# Side-chain swaps in a nanobody against a DUF5655 domain

The nanobody covers a surface made of a helix near the target's N terminus, the loop and strand that follow it, and part of another strand. The helix carries hydrophobic side chains next to acidic ones, the loop offers backbone groups for hydrogen bonding, and the strands present leucines. The target is a DUF5655 domain-containing protein from Streptomycetaceae.

Target sequence: MLTRNPAAEQFVAFLEETTSWPNAALHGVKRKTHQEGEPLDYSDYLRLRRQGSQLGGFAYVYADTGVVNLRLNYDSDAATLHGIAPDAYLVPKGHRAYRVSVQITDEDTLRQALELAEMAYKLT

Starting nanobody: QLQLVESGGGLVQAGGSMRLSCAASGTSFGFYVGWHRQAPGKQRELVAKIVRDKINYDDSVKGRFTISRDNTKNTVYLQMNSLKVEDTAVYYCAALIYTGTVYEYWGQGTQVTVSS

Structure prediction before any mutation:
Amino acid sequence: MLTRNPAAEQFVAFLEETTSWPNAALHGVKRKTHQEGEPLDYSDYLRLRRQGSQLGGFAYVYADTGVVNLRLNYDSDAATLHGIAPDAYLVPKGHRAYRVSVQITDEDTLRQALELAEMAYKLT
Amino acid sequence: QLQLVESGGGLVQAGGSMRLSCAASGTSFGFYVGWHRQAPGKQRELVAKIVRDKINYDDSVKGRFTISRDNTKNTVYLQMNSLKVEDTAVYYCAALIYTGTVYEYWGQGTQVTVSS
């Protein structure tokens, strides 16, 4: 499991900052197989939400890898995305509104992830 | 394995005050601790949170509620003043702990009922 969160300090800093934003909260995502009456069972990822916003969620966060999937769409404007966040990438087919990803591996990718997350947060 | 136990809820008249406590056992609180509430027929909503040294309140409680933490007692408090009927809800304590992944813990909840 060599790819598991090698940048734990930077990943925690991302969570601290994003969960400090007004009405932002981090929640476990229930597995789709969860049934009523069962104890809560979460996926390996968590969801950042802005309480009271129209869209709700703005990011999915994978603690073991440091990957953040953001509710942003740059599918037809990769040049603008690259200008904002050179290490961010477009997510393959199957990712609905969460089309942009960045893996937090150092301080620079932390900065990029925070900038993109704030953009997604403001759009909710 | 963190366990959270809320206490301090009950019946109070509008305009009154109440203090909720959330005691942690097993481990200490992590980087995030918060109070949420769920009113009848509504979704659970964030009320107040402490993220490291930053405190944030939902607009509906600003100026009336105060969240605080006593690390020596491993306890988080919610001081609720100028209570309104709209504050009636089950109040839950929640915490996030990072130990290679993020763990989310909830207490059982404590009922707060504000009568007019």
């Amino acid at each position: 499991m060599l790819t598991r969160n090698p940048a734990a300090e930077q990943f925690v800093a991302f969570l601290e900052e994003t969960t400090s934003w007004p009405n932002a909260a981090l929640h476990g995502v229930k597995r789709k197989t969860h049934q009523e009456g069962e104890p809560l069972d979460y996926s390996d990822y968590l969801r950042l939400r802005r309480q009271g916003s129209q869209l709700g969620g703005f990011a999915y966060v994978y603690a073991d890898t440091g990957v953040v999937n953001l509710r942003l769409n740059y599918d037809s404007d990769a040049a603008t995305l690259h200008g904002i966040a050179p290490d961010a990438y477009l997510v393959p087919k199957g990712h609905r509104a969460y089309r942009v990803s960045v893996q937090i591996t150092d301080e620079d990718t932390l900065r990029q992830a925070l900038e993109l997350a704030e953009m997604a947060y403001k759009l909710t | 394995q963190l366990q959270l136990v809320e206490s301090g809820g009950g019946l109070v008249q509008a305009g009154g005050s109440m203090r909720l406590s959330c005691a942690a056992s097993g481990t200490s609180f992590g980087f995030y601790v918060g109070w949420h509430r769920q009113a009848p027929g509504k979704q659970r909503e964030l009320v107040a949170k402490i993220v490291r040294d930053k405190i944030n309140y939902d607009d509906s409680v600003k100026g009336r509620f105060t969240i605080s933490r006593d690390n020596t007692k491993n306890t988080v408090y919610l001081q609720m003043n100028s209570l309104k009927v709209e504050d009636t809800a089950v109040y839950y304590c929640a915490a996030l702990i990072y130990t290679g992944t993020v763990y989310e813990y909830w207490g059982q909840g404590t009922q707060v009922t504000v009568s007019s």

In the starting design, binder F31 and Y32 in CDR1, V51, R52 and K54 in CDR2, and Y98 in CDR3 lie along the helix. Binder K49 hydrogen-bonds to the backbone of target T19, W21 and A24, while binder L96 rests against target L26.

Each variant is made from the baseline, the best design up to that point, and is compared with it. Swaps always refer to binder residues. All structures and binding effects described here come from computation, not from experiment.

## 1. R52Y/K54T

With R52Y/K54T, predicted affinity falls sharply. In the baseline, these CDR2 residues meet the acidic part of the helix: R52 forms a salt bridge with target E16, and K54 forms one with target E17 while touching S20. The variant cannot be placed on the target with confidence. Both new side chains are neutral, so lost charge pairing is a likely cause, although the share of each swap is unknown.

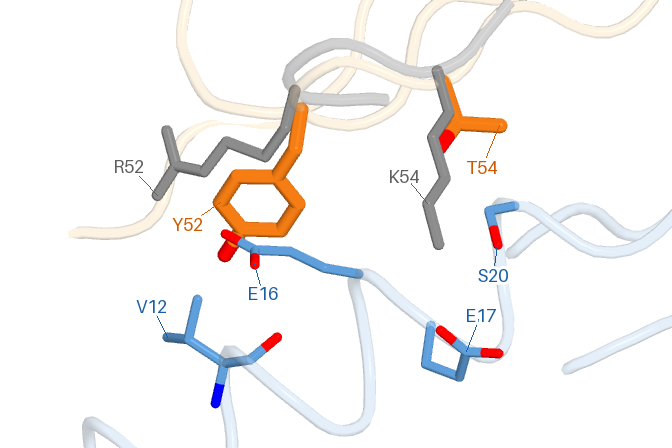
R52Y/K54T laid onto the baseline pose, with old side chains in gray, new ones in orange, and target V12, E16, E17 and S20 in blue. Throughout, dashed lines are the polar contacts of just the one model drawn; the text follows the consensus of the predictions, so the two can differ.

## 2. Y98V/Y103R

The modelled interface improves with the CDR3 swaps Y98V/Y103R. Y98 lies against target A8, F11 and V12, whereas the smaller V98 meets the target's N terminus, touching L2 and forming a backbone-to-backbone hydrogen bond with M1. Y103 has no stable partner, but R103 reaches target P39. That proline lies in a loop with the acidic E38 and D41, which may suit a positive side chain. Either swap could account for the gain, and both enter the baseline.

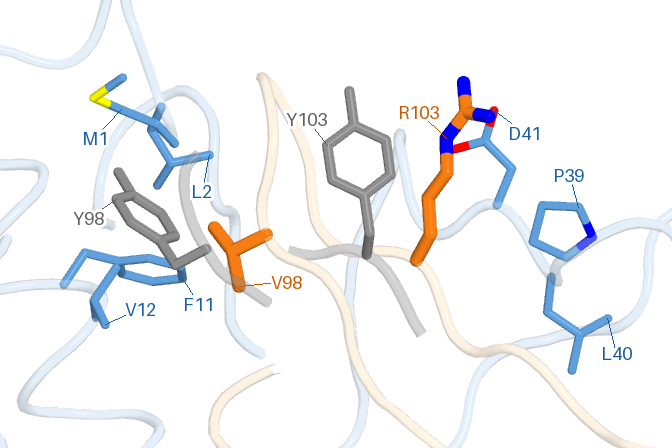
Y98V/Y103R with target M1, L2, F11, V12, P39 and D41.

## 3. K54R/E104D

The K54R/E104D variant is predicted to bind more tightly. In CDR2, R54 retains the salt bridge to target E17 and hydrogen-bonds to target S20, which lysine only touches. Arginine's broader array of donors plausibly allows this double role.

In CDR3, E104 hydrogen-bonds to target Y42 and the backbone of L40. The shorter D104 instead lies against target H27 and bonds to the backbone of G28. Nearby, binder V102 moves from target L46 to L15. The contributions of the two swaps cannot be separated, and both are carried forward.

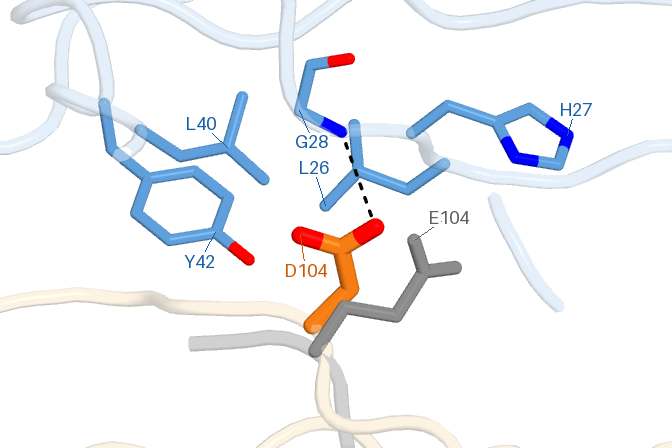
E104D with target L26, H27, G28, L40 and Y42.

## 4. V102D/R103W

Predicted affinity falls with V102D/R103W. In the current baseline, V102 touches target L15 and R103 lies against target Y42. D102 finds no lasting contact, while W103 settles among target F11, L15 and A63, and the binder shifts its position. Aspartate is a poor match for a leucine surface, and the tryptophan may gain its hydrophobic contacts at the expense of the overall fit. Neither swap is kept.

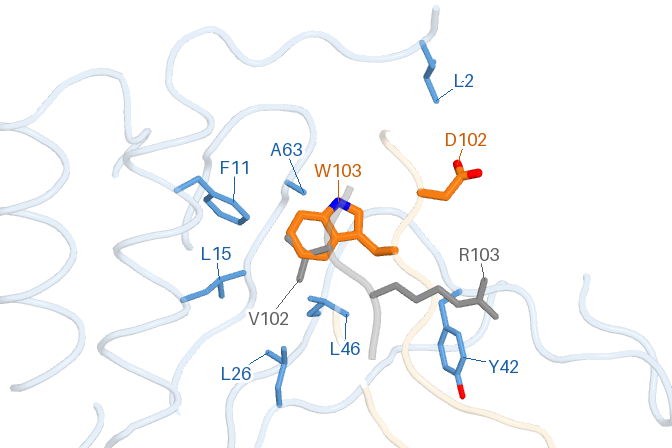
V102D/R103W with target F11, L15, Y42 and A63.

## 5. V51Y/R52K

V51Y/R52K makes the modelled interface deteriorate severely. V51 sits against the helix at target E16, T19 and S20, beside the salt bridge from R52 to target E16. No reliable binding arrangement emerges for the variant. Tyrosine may be too large for the valine's place, or lysine may fail to reproduce arginine's geometry despite carrying the same charge.

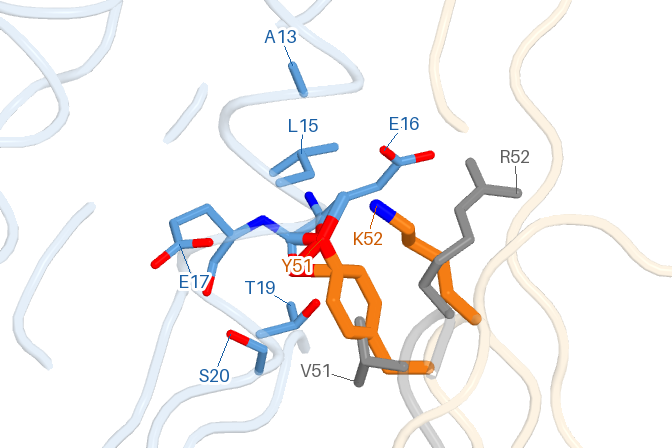
V51Y/R52K beside target E16, E17, T19 and S20.

## 6. L96W/R103Y

The nanobody carrying L96W/R103Y is predicted to bind far more weakly. W96 retains the leucine's contact with target L26 and also reaches T19. Y103 loses the arginine's contact with target Y42 and finds no stable replacement, as with the tyrosine of the starting design. The broader reach of tryptophan therefore does not ensure a better design. Crowding at position 96, the loss of R103, or both may be responsible.

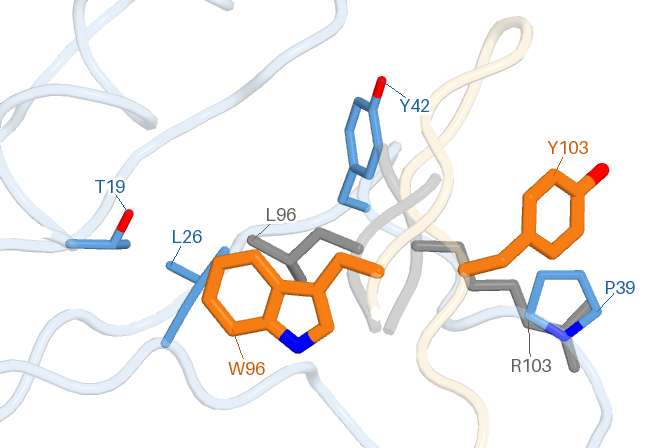
L96W/R103Y with target T19, L26, P39 and Y42.

## 7. L96K

On its own, L96K causes a steep fall in predicted affinity. The baseline pairs this CDR3 leucine with target L26 on the strand, and the variant has no dependable placement. Lysine would bring a charge to a hydrophobic contact, where shedding water is costly. As a single swap, it shows that position 96 is sensitive in its own right.

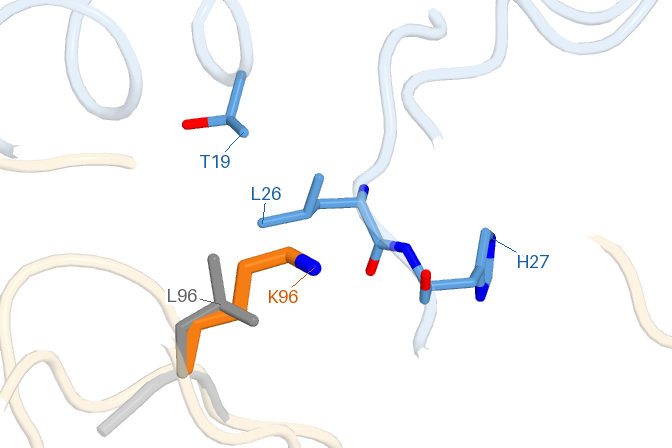
L96K laid onto the baseline pose, with target T19, L26 and H27.

## 8. V51E/D58H

With V51E/D58H, the modelled interface deteriorates greatly. V51 normally touches target E16, T19 and S20, and D58, further along CDR2, hydrogen-bonds to target Q51. The variant's position is too uncertain for new contacts to be assigned. A glutamate near the helix's own acidic residues could be repelled, and histidine may not preserve the aspartate's hydrogen bond.

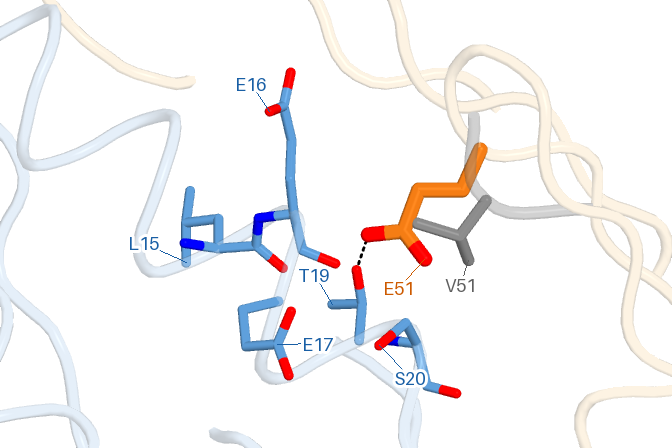
V51E with target L15, E16, E17, T19 and S20.

## 9. V51L/R103K

Predicted affinity falls a long way for V51L/R103K. The swaps replace the valine on target E16, T19 and S20 and the arginine on target Y42, and no convincing complex results. Both preserve chemical class, which suggests that shape matters at one or both sites. Leucine is longer than valine and branches further from the backbone, while lysine lacks the flat guanidinium group that can lie against an aromatic ring.

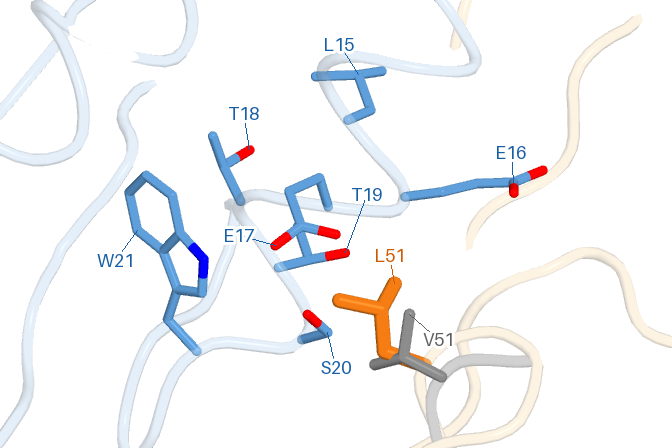
V51L laid onto the baseline pose, with target residues L15 through W21.

## 10. F31R/Y57F

F31R/Y57F is predicted to bind much more weakly. F31 in CDR1 covers target V12, L15 and E16, whereas Y57 in CDR2 has no consistent contact with the target. The variant cannot be reliably positioned. Loss of the aromatic ring from the helix is the more obvious explanation, but an indirect effect of Y57F is not excluded.

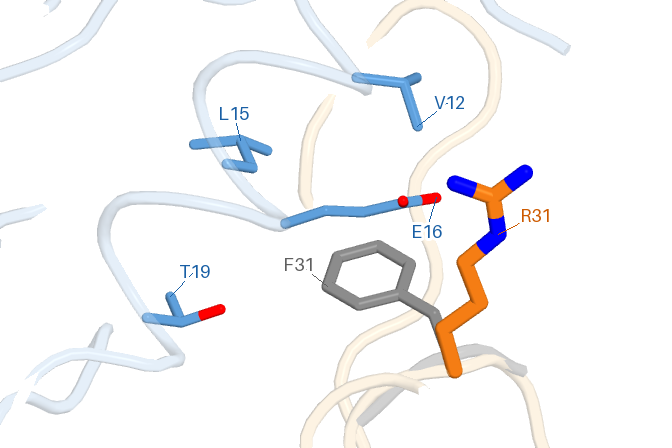
F31R laid onto the baseline pose, with target V12, L15, E16 and T19.

## 11. V51E/R54E

The modelled interface deteriorates with V51E/R54E. E51 gives up the valine's contact with target E16 but stays against T19 and S20, hydrogen-bonding to the former and to the backbone of the latter. E54 loses the arginine's links to target E17 and S20, as might be expected when a charge is reversed beside a glutamate.

Elsewhere, binder V102 gains target V12 and binder W106 gains target L26, but binder K49 and N56 lose their bonds to the backbone of target W21 and N23, respectively. Glutamate can thus be accommodated at position 51 in this combination, though the pair is not retained.

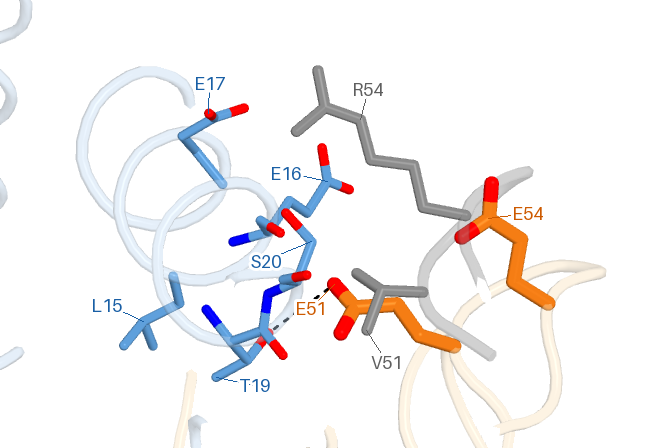
V51E/R54E with target L15, E16, E17, T19 and S20.

## 12. D58Y/G100K

D58Y/G100K leaves predicted affinity essentially unchanged. Y58 rests against target Q51 in place of the aspartate's hydrogen bond. In CDR3, G100 only grazes target L2 and T3, while K100 makes a backbone hydrogen bond to target R4. Binder N56 loses its bond to the backbone of target N23. These gains and losses may cancel, and the baseline stays as it is.

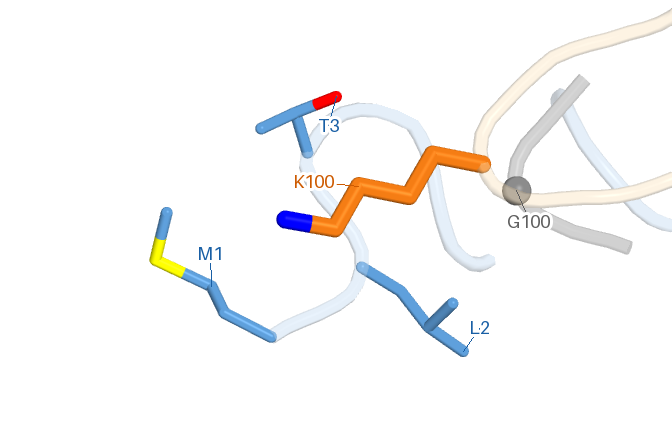
G100K with target M1, L2 and T3.

## 13. F31E

The single swap F31E brings a large fall in predicted affinity. The phenylalanine's packing against target V12, L15 and E16 gives way to a complex with no well-defined arrangement. Glutamate probably suits this site poorly on two grounds: it offers little hydrophobic surface, and it puts a negative charge near target E16.

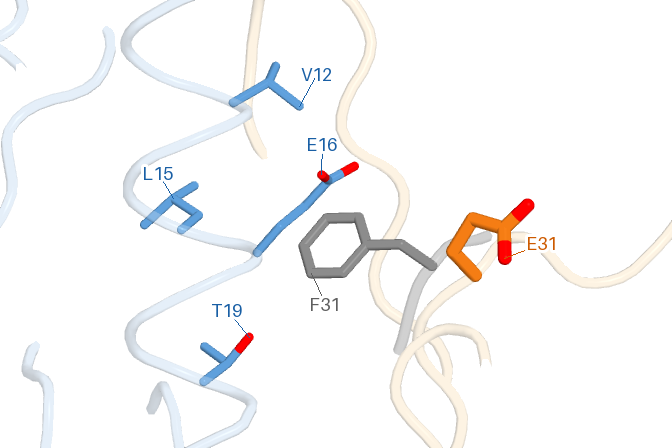
F31E with target V12, L15, E16 and T19.

## 14. F31L

With F31L, the nanobody is predicted to bind far more weakly. Leucine preserves the hydrophobic character of the side chain facing target V12, L15 and E16, yet it yields no trustworthy placement. Together with the arginine and glutamate variants, this suggests that the site depends on the size or flat shape of phenylalanine as well as its hydrophobicity.

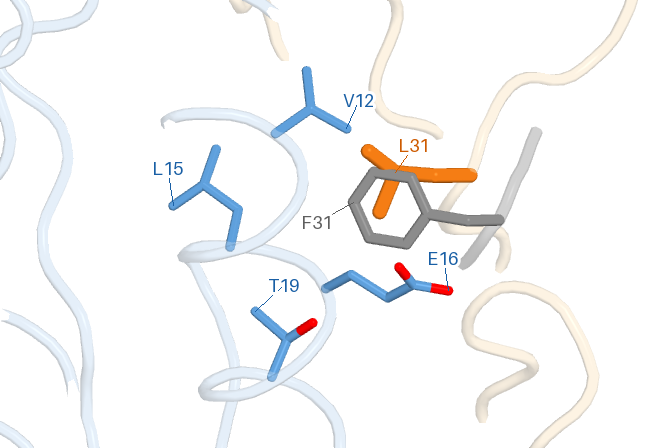
F31L with target V12, L15, E16 and T19.

## 15. V51S/R54Y

For V51S/R54Y, the modelled interface deteriorates markedly. S51 exchanges the valine's packing against target E16, T19 and S20 for a hydrogen bond to E16. Y54 touches target T19 and S20 and hydrogen-bonds to T19, but the salt bridge to target E17 is gone.

Binder D53 now lies close to the like charge of target E16, and binder N56 loses its bond to the backbone of target N23, although binder V102 gains target L46. The new contacts apparently cannot make up for poorer packing and charge pairing on the helix.

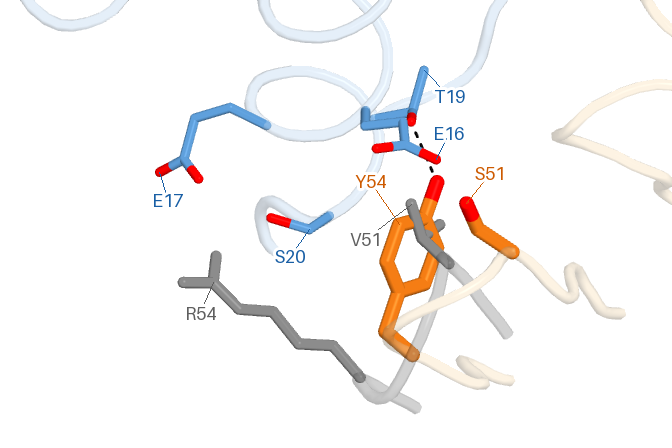
V51S/R54Y with target E16, E17, T19 and S20.

## 16. L96M

Predicted affinity falls with L96M. Methionine touches target L26 just as leucine does, so the contacts do not explain the difference. Its more flexible chain may fit less snugly. The penalty is smaller than that of lysine, consistent with a site that prefers a hydrophobic side chain.

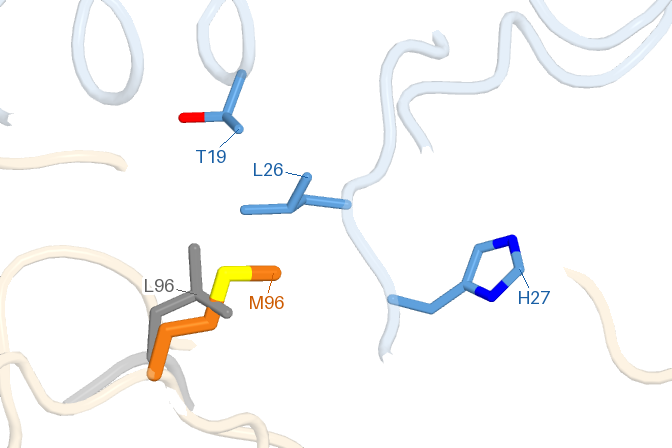
L96M with target T19, L26 and H27.

## 17. N56I

Predicted affinity rises with N56I. This CDR2 asparagine hydrogen-bonds to the backbone of target N23, a bond that several earlier variants lose. Isoleucine instead packs against target S20 and P22, where the helix runs into the loop, and binder W106 in the framework gains contact with target L26. A branched nonpolar side chain plausibly suits the proline ring better than an amide does. The swap joins the baseline.

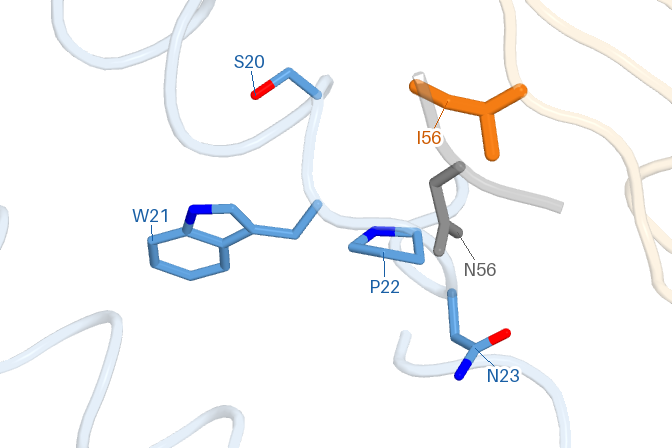
N56I with target S20, W21, P22 and N23.

## 18. R52H/L96Y

The R52H/L96Y variant is predicted to bind much more weakly. In the baseline, R52 pairs with target E16, and L96 touches target L26 and L46. The variant has no credible position on the target. Histidine is shorter than arginine and mostly uncharged, so it is unlikely to sustain the salt bridge, while tyrosine brings bulk and a hydroxyl group to a leucine patch. Either could be responsible, and neither is kept.

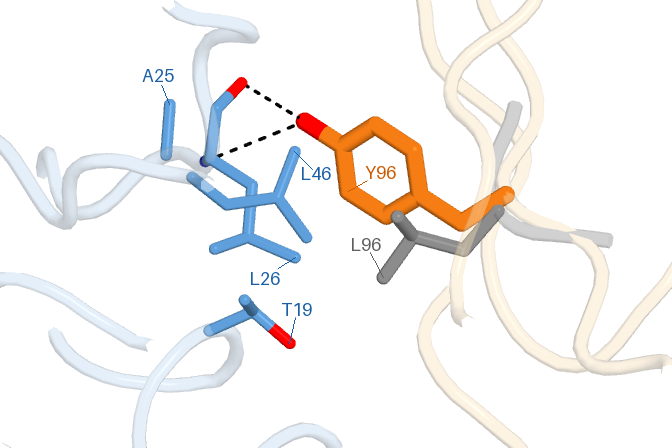
L96Y with target T19, A25, L26 and L46.

## The final design

The best design is variant 17, which carries K54R/N56I/Y98V/Y103R/E104D. It is predicted to bind far more tightly than the starting nanobody, and its interface is modelled with confidence.

Final sequence: QLQLVESGGGLVQAGGSMRLSCAASGTSFGFYVGWHRQAPGKQRELVAKIVRDRIIYDDSVKGRFTISRDNTKNTVYLQMNSLKVEDTAVYYCAALIVTGTVRDYWGQGTQVTVSS

Some contacts differ from those seen when the swaps first appear. R54 keeps its hydrogen bond to target S20 but no longer shows the salt bridge to E17. R103 now forms a salt bridge with target D41, and D104 lies against target L46. The framework also takes part: binder W106 touches target L26, G28 and Y42, binder Q108 bonds to the backbone of target G37, and binder L46 contacts target A25 and Q51.

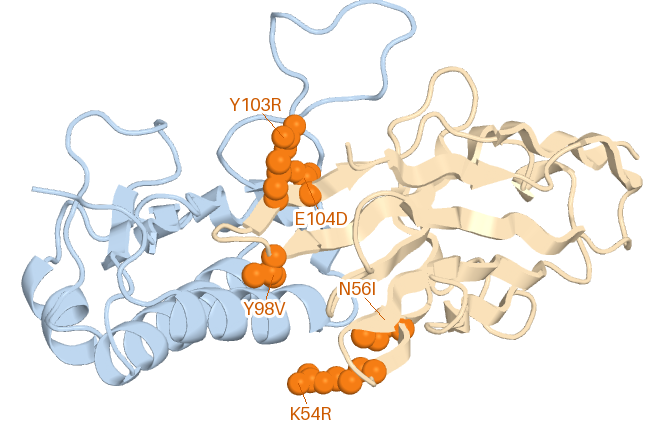
The whole final complex, with the target in pale blue, the binder in pale orange, and side chains that differ from the start as orange spheres.

## What the target wants from a binder

The predictions favor hydrophobic side chains of particular shapes at three binder positions, each tested by single swaps. Phenylalanine at 31 covers the helix around target V12 and L15, and neither leucine nor glutamate can replace it. Leucine at 96 meets target L26 and L46 and is preferred to methionine and, by a wide margin, to lysine. Isoleucine at 56, against target S20 and P22, is preferred to asparagine.

Around these, the predictions favor a compact valine at 51 and positive side chains at 52 and 54, near the helix's glutamates. In CDR3 they favor V98, a nonpolar V102 on target F11 and L15, R103 toward the acidic loop, and D104. These preferences come from paired swaps and are less certain individually. Binder K49 holds the target backbone in both the starting and final designs but is never varied.

The predictions argue against putting a charge on the hydrophobic contacts, removing positive charge from CDR2, and introducing larger side chains at 51 or 96. Even swaps within a chemical class can be costly to the modelled interface, and an added contact need not help if the existing fit along the helix and strand is disturbed.